# A nanobody against a Parcubacteria ribosomal subunit interface protein

The binder covers a patch of β-sheet and a neighboring helix, a surface of mostly charged side chains with a few nonpolar ones among them. The target is a ribosomal subunit interface protein from an unclassified member of the Parcubacteria group, or possibly one domain of it.

Target sequence: MVIKLKGTQLELTPAIEQYVRQKLDSVRRLIVRIDASNVAEADVEIERTTRHHRRGLVYRAEINLALPKELLRAEALSEDIRLAVNEATEELRRQIKKYKAKLETQFRQARKINT

Starting nanobody: QVQLVESGGGLVQPGGSLRLSCAASGSDFSRSDKGWYRQAPGKQRELVAHISRFGSTYYADSVKGRFTISRDNAKNTVYLQMNSLKPEDTAVYYCNEIDPSVRSYSIFDPDAYSSWGQGTQVTVSS

In silico complex, binder last:
């Protein structure tokens, strides 16, 4: 899985970059069977939505996961960069699990017809 | 209640151009993601283009480089510029939106979209 990481209106420290890569490793493990060619791409943007506020939901994390025949989009806003990344990752994992369940159902139906 | 109204469809020769418009009412337009789907006779609805509320775009491989999605938040309108049209682009084109409260979805899942327009016919034939 390729990870592209972008910061908007904020500086991405090495610690934040490492945290993002660690959280997305859980995503990579979930998709290993459905991305057999290892061509999945995760585009991650972390944005500070305002320059004037120090509190509130000022950080946005957005993840777009491109799979061979799918694009899953997830986002979260939080007062903390790592919380925003964590929440967006969990939303993405929920969509991946839903997609995998849909593929499993389709596989079972196709096997019944062909057997 | 959100209402989406497509316009700009019609008959065009191969290689021609059309610009589709989708006017929205009752929508929190600047906070919703928008898209264009199409349905050819005998086929399922398929994604054509998608634009997030932040301006991020996606295009189906079959239209990439030929079609451009855009939005004008001041006019509550989304557009699809269609260039180099081919007979296989013949379909009913639908605009749609994702409810602003949705935090995650597949852009290819028609059930993720909360509102759909009535559709506009595009026919590419000599």
């Amino acid at each position: 899985m390729v990870i592209k990481l972008k910061g908007t209106q904020l500086e991405l420290t090495p610690a934040i970059e490492q945290y993002v890569r660690q959280k997305l490793d859980s995503v990579r493990r979930l998709i290993v069977r459905i991305d057999a060619s290892n061509v999945a791409e995760a585009d991650v943007e972390i944005e500070r939505t305002t320059r004037h506020h120090r509190r509130g939901l000022v950080y946005r994390a957005e993840i777009n996961l491109a799979l061979p025949k799918e694009l899953l989009r997830a986002e979260a806003l939080s007062e903390d960069i790592r919380l925003a990344v964590n929440e967006a990752t969990e939303e993405l994992r929920r969509q991946i699990k839903k997609y995998k369940a849909k593929l499993e159902t389709q596989f079972r139906q196709a096997r019944k017809i062909n057997t | 209640q959100v209402q989406l109204v497509e316009s700009g469809g019609g008959l065009v020769q191969p290689g021609g151009s059309l610009r589709l418009s989708c006017a929205a009412s009752g929508s929190d337009f600047s906070r919703s993601d928008k898209g264009w789907y199409r349905q050819a006779p005998g086929k399922q609805r398929e994604l054509v283009a998608h634009i997030s509320r932040f301006g991020s775009t996606y295009y189906a491989d079959s239209v990439k480089g030929r079609f451009t999605i855009s939005r004008d938040n001041a006019k509550n309108t989304v557009y699809l510029q269609m260039n180099s049209l081919k007979p296989e682009d013949t379909a009913v084109y639908y605009c749609n939106e994702i409810d602003p409260s949705v935090r995650s979805y597949s852009i290819f899942d028609p059930d993720a979209y909360s509102s759909w327009g009535q559709g506009t016919q595009v026919t590419v034939s000599s």

Numbering runs sequentially along each chain, without an antibody scheme. All structures and changes in binding described here are computed, and none is measured.

The nanobody's CDR3 runs along the target's strand from Glu70 to Glu75 and reaches the helix at Glu91, Arg94 and Gln95. CDR1 and CDR2 meet the face of the sheet. Each variant is made from, and compared with, the working design, which is the best so far and initially the starting nanobody.

## CDR3 and CDR2 along the strand and helix

The first variant is R103S + I107L. In CDR3, Arg103 makes a backbone hydrogen bond with target Glu75 and rests against Glu91, while Ile107 pairs its backbone with target Leu71 and touches that side chain. The variant is predicted to bind more weakly. Both backbone bonds survive, and binder Asp109 gains a salt bridge to target Lys102, but Ser103 does not reach Glu91. That lost contact may matter, although the replacements cannot be separated.

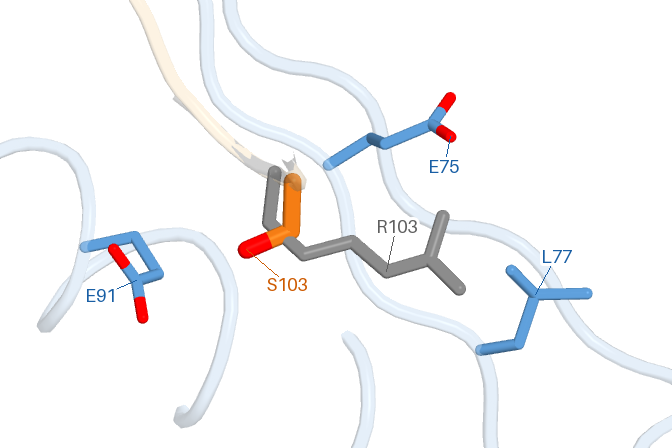
R103S near target Glu75, Leu77 and Glu91, with the old side chain gray, the new one orange and target residues blue. These views use one predicted model apiece and draw its polar contacts as dashes; some don't hold up in repeat predictions, and the text doesn't count them.

R53G + R103E replaces the same arginine along with CDR2's Arg53, which forms a salt bridge with target Glu75. The result is a predicted loss. Gly53 has no lasting contact, and Glu103 keeps its backbone bond but brings a negative charge close to Glu91. Both replacements plausibly worsen the charge match with these target glutamates.

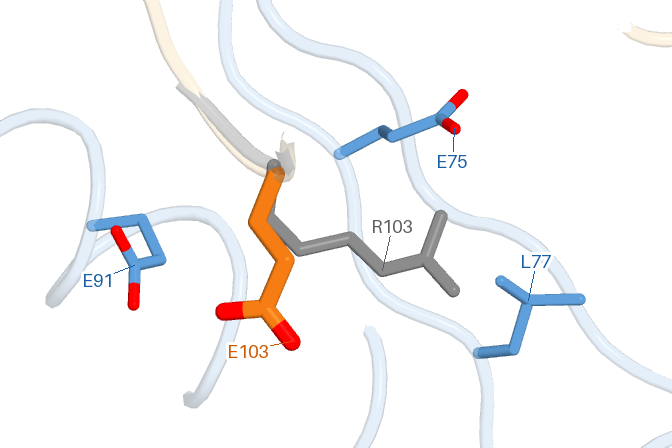
R103E with target Glu75, Leu77 and Glu91.

In Y58D + S104R, Tyr58 of CDR2 starts against target Leu71. Ser104 of CDR3 nestles among target Ala74, Glu91 and Gln95, hydrogen bonding to Glu91, Arg94 and Gln95. The pair is computed to be strongly unfavorable, and the binder cannot be placed reliably. Arginine may be too large for the serine's niche, and aspartate is a poor partner for leucine.

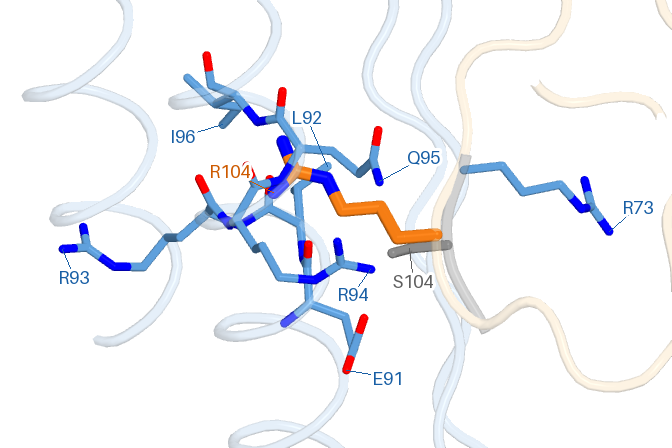
S104R, with the variant overlaid on the earlier pose, near target Arg73, Glu91, Arg94 and Gln95.

F54Y + S104T adds a hydroxyl to CDR2's Phe54, which lies against target Arg60, and a methyl group to Ser104 at the helix. This variant is a much poorer predicted binder. Tyr54 still touches Arg60, whereas Thr104 stays in the niche without the serine's hydrogen bonds. Suspicion falls on position 104, though this pair alone cannot settle it.

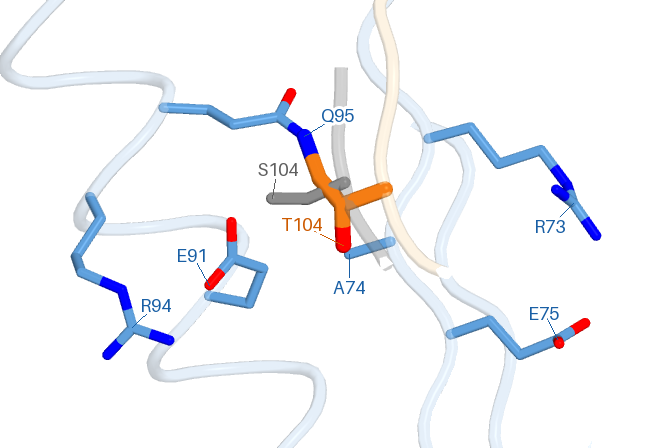
S104T among target Ala74, Glu91, Arg94 and Gln95.

## The margins of the interface

D109N neutralizes a CDR3 aspartate that has no persistent target contact. It is predicted to weaken binding. Asn109 makes no steady contact either, but the pose shifts: binder Arg53 trades target Glu75 for Glu62, Phe54 trades Arg60 for Asp43, and Tyr58 leaves Leu71. Binder Arg31 also approaches the like-charged target Arg60. The contacts do not explain why the binder moves.

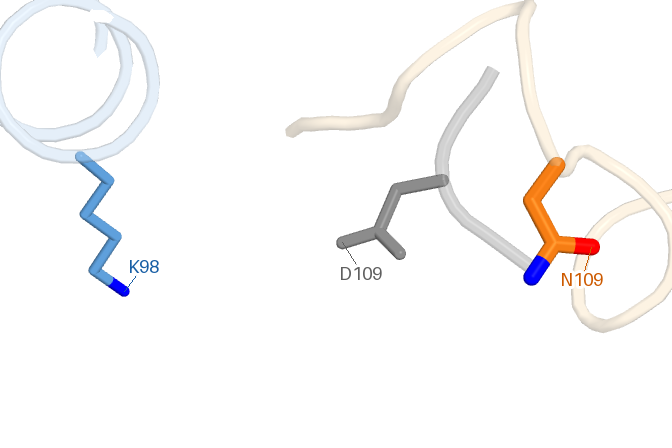
D109N beside target Lys98.

S56I replaces a CDR2 serine that only grazes target Glu62 and Arg73. Predicted binding is essentially unchanged, and the replacement is not kept. Ile56 just brushes target Asn64, while binder Arg103 gains a salt bridge to Glu91. The larger side chain apparently finds little surface to bury.

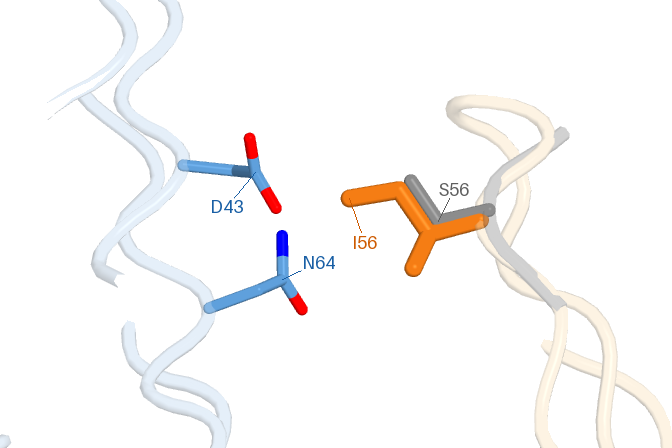
S56I near target Asp43 and Asn64, with the old binder overlaid on the new pose.

## The paired strand and its neighbors

S104T is next made alone, at the serine that hydrogen bonds to target Glu91, Arg94 and Gln95. A large predicted loss follows, and this time the pose is uncertain. Threonine thus suffices for a loss without F54Y. Its methyl group probably keeps the hydroxyl from sitting where the helix can engage it.

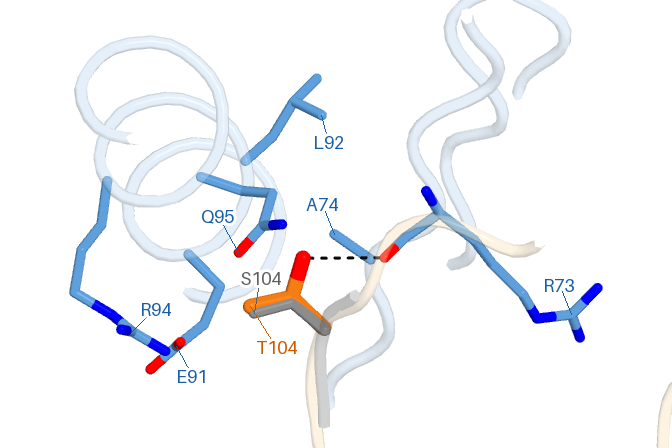
S104T with target Arg73, Ala74, Glu91, Arg94 and Gln95.

Y105L changes the adjacent CDR3 residue, whose backbone pairs with target Arg73 and whose ring lies against that arginine. The variant is predicted to bind far more weakly, with no dependable model of the complex. Aromatic rings stack well on arginine, and leucine likely cannot supply an equivalent flat face.

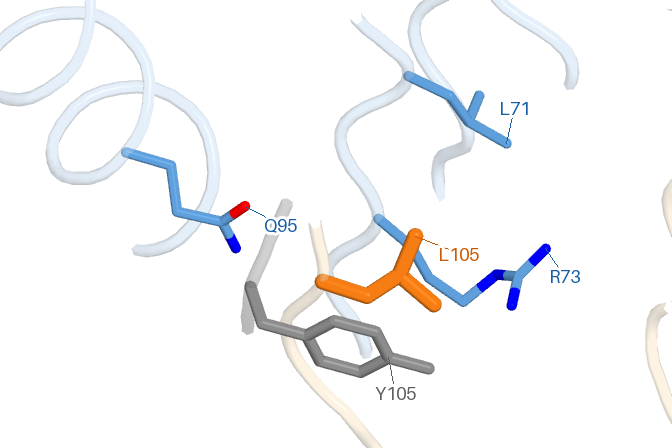
Y105L near target Leu71, Arg73 and Gln95.

F108N replaces a CDR3 phenylalanine that rests on target Glu70 and Leu71. It is computed to be favorable and enters the working design. Asn108 still touches Glu70 and adds a hydrogen bond to the backbone of Leu71, while binder Ile107 now also contacts Arg73. An amide can satisfy an exposed backbone group as a phenyl ring cannot, which probably accounts for the gain.

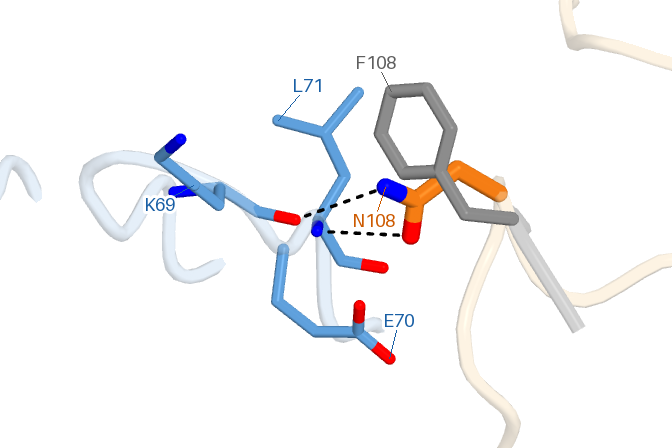
F108N beside target Lys69, Glu70 and Leu71.

In CDR1, D33L replaces the aspartate that forms a salt bridge with target Arg73. The computed effect is strongly unfavorable. Leu33 lies against the arginine, the pose shifts, and binder Asn108 gains a hydrogen bond to Glu70. Nonpolar contact appears to be a poor substitute for charge pairing here.

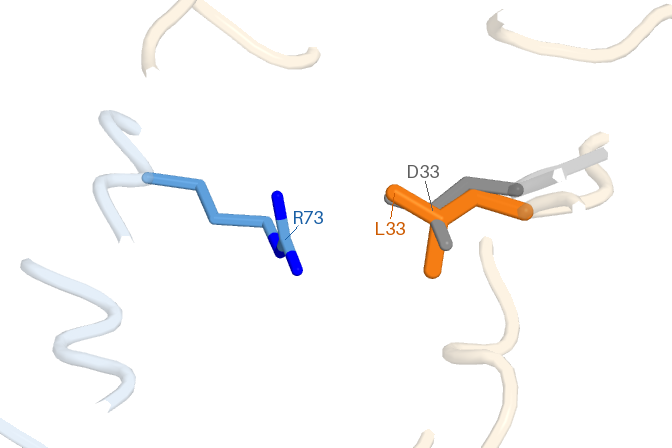
D33L facing target Arg73.

I107V trims a methyl group from the isoleucine that pairs with target Leu71 and touches both Leu71 and Arg73. This variant is predicted to bind more tightly and becomes the working design, carrying Asn108 with it. Val107 keeps the backbone bond and the Leu71 contact but no longer touches Arg73. No new contact explains the gain; a compact, β-branched residue may simply fit this strand better.

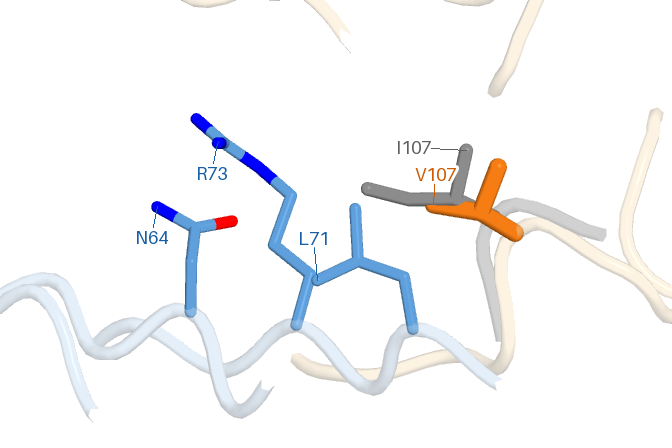
I107V with target Asn64, Leu71 and Arg73.

V102D + R103E puts acids side by side in CDR3. Binder Val102 has no regular target contact, while Arg103 pairs with the backbone of target Glu75 and now both touches Glu91 and forms a salt bridge with it. The predicted loss is large, and no trustworthy pose emerges. Repulsion from the target glutamates is a likely cause, though each replacement's share is unknown.

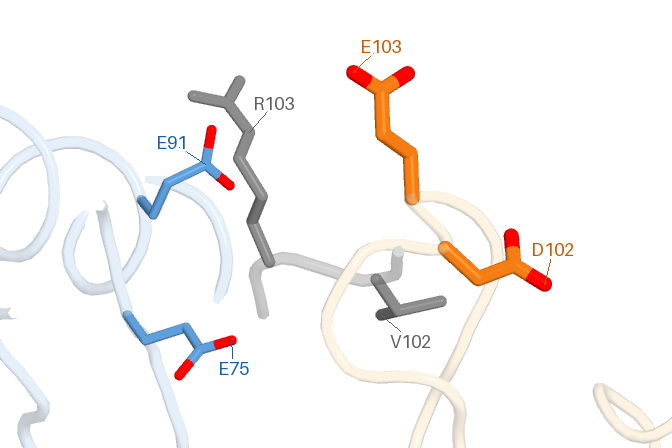
V102D + R103E near target Glu75 and Glu91, with the variant overlaid on the earlier pose.

S106L replaces a CDR3 serine that touches target Glu70 and hydrogen bonds to it. It is predicted to weaken binding greatly. Leu106 contacts target Leu72 and Tyr99 instead. This hydrophobic contact apparently does not repay the lost hydrogen bond or the added bulk.

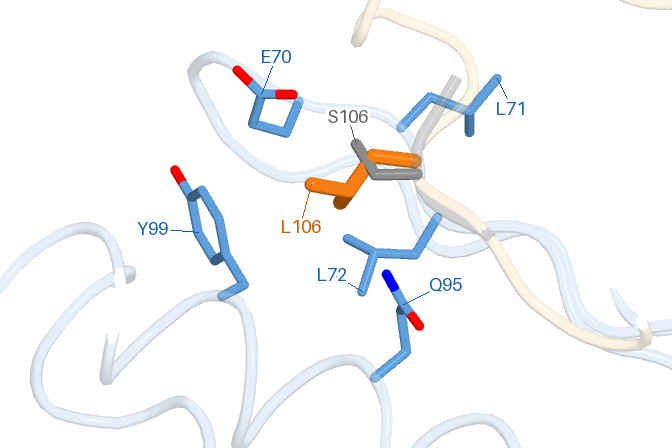
S106L among target Glu70, Leu71, Leu72, Gln95 and Tyr99.

V107L + N108F enlarges Val107, which pairs with and rests on target Leu71, and Asn108, which touches Glu70 and bonds to the Leu71 backbone. The variant is a far poorer predicted binder. Leu107 reaches Arg73, Phe108 lies on Glu70 and Leu71 without the asparagine's hydrogen bond, and binder Ser106 no longer rests on Glu70. This agrees with the earlier single replacements, which favor smaller residues at both positions.

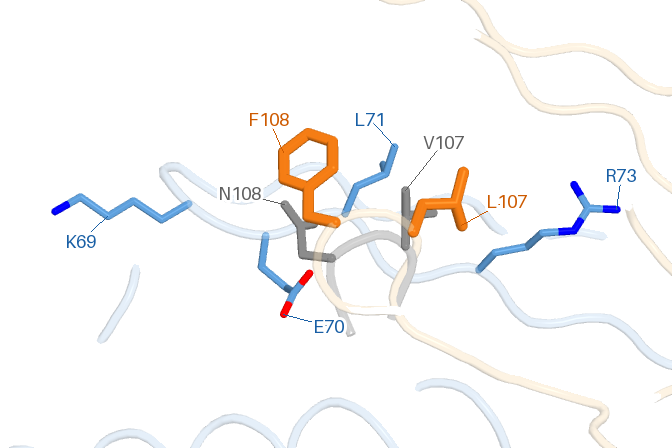
V107L + N108F along target Lys69, Glu70, Leu71 and Arg73.

Y105N puts a small polar residue in place of the tyrosine that pairs with and lies against target Arg73. Binding is predicted to be much weaker. Asn105 only skims Arg73 and Gln95, and the pose shifts. Binder Arg103 and Ser106 no longer rest on Glu91 and Glu70, His50 and Phe54 meet target Leu71 and Glu45, and Asp33 comes close to the like-charged target Glu62. Together with Y105L, this suggests that the ring helps hold the loop in place.

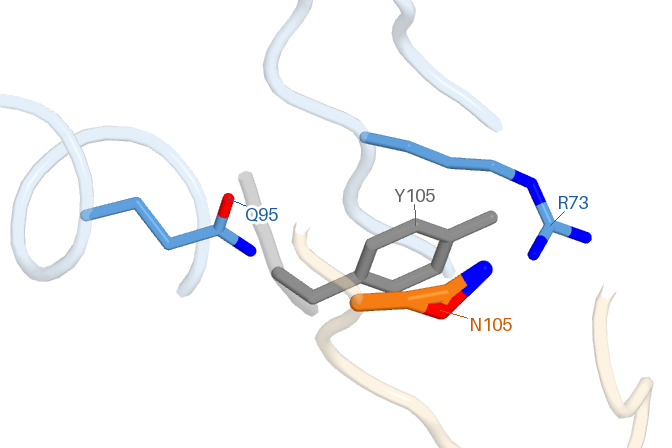
Y105N near target Arg73 and Gln95.

## CDR2 on the face of the sheet

F54G + Y58M replaces Phe54, which lies against target Arg60, and Tyr58, which lies against Leu71. The pair gives a predicted gain and is carried into the working design. Gly54 has only glancing contact with target Glu45, Arg60 and Glu62, while Met58 touches Asn64 as well as Leu71. Binder Ser52 gains a hydrogen bond to Glu62, and both Ser52 and Asp33 settle against Arg73. Shedding bulk may let CDR2 sit closer to the sheet, but neither replacement can be credited alone.

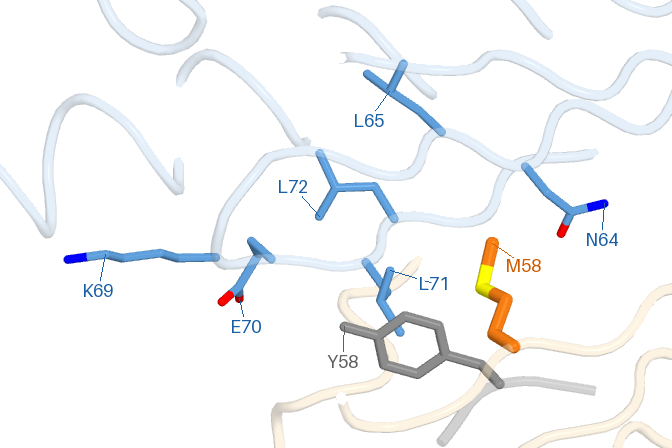
Y58M near target Asn64, Glu70, Leu71 and Leu72.

## The resulting interface

The best design overall carries F54G + Y58M + I107V + F108N. It is predicted to bind far more tightly than the starting nanobody, and its interface is modelled with confidence.

Final nanobody: QVQLVESGGGLVQPGGSLRLSCAASGSDFSRSDKGWYRQAPGKQRELVAHISRGGSTMYADSVKGRFTISRDNAKNTVYLQMNSLKPEDTAVYYCNEIDPSVRSYSVNDPDAYSSWGQGTQVTVSS

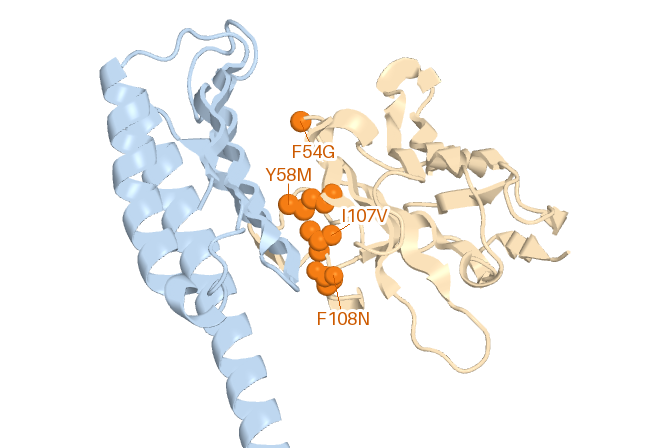
The whole final complex, with the target pale blue, the binder pale orange and the side chains that differ from the start as orange spheres.

The predictions favor a CDR3 whose backbone pairs with target Glu75, Arg73 and Leu71 through binder positions 103, 105 and 107. Along it, they favor arginine at 103 beside Glu91, serine at 104 against the helix, an aromatic ring at 105 on Arg73, serine at 106 for Glu70, a compact valine at 107, and asparagine at 108 for the Leu71 backbone.

On the sheet, the favored design pairs binder Asp33 with target Arg73 and binder Arg53 with target Glu75, while Ser52 and Ser56 hydrogen bond to target Glu62. Glycine at 54 and methionine at 58 are supported only as a pair.

The predictions argue against enlarging binder Ser104 or Ser106, removing the ring at 105, and placing acids near target Glu75 and Glu91. They also disfavor neutralizing binder Asp33 or Asp109, although the role of Asp109 remains unexplained.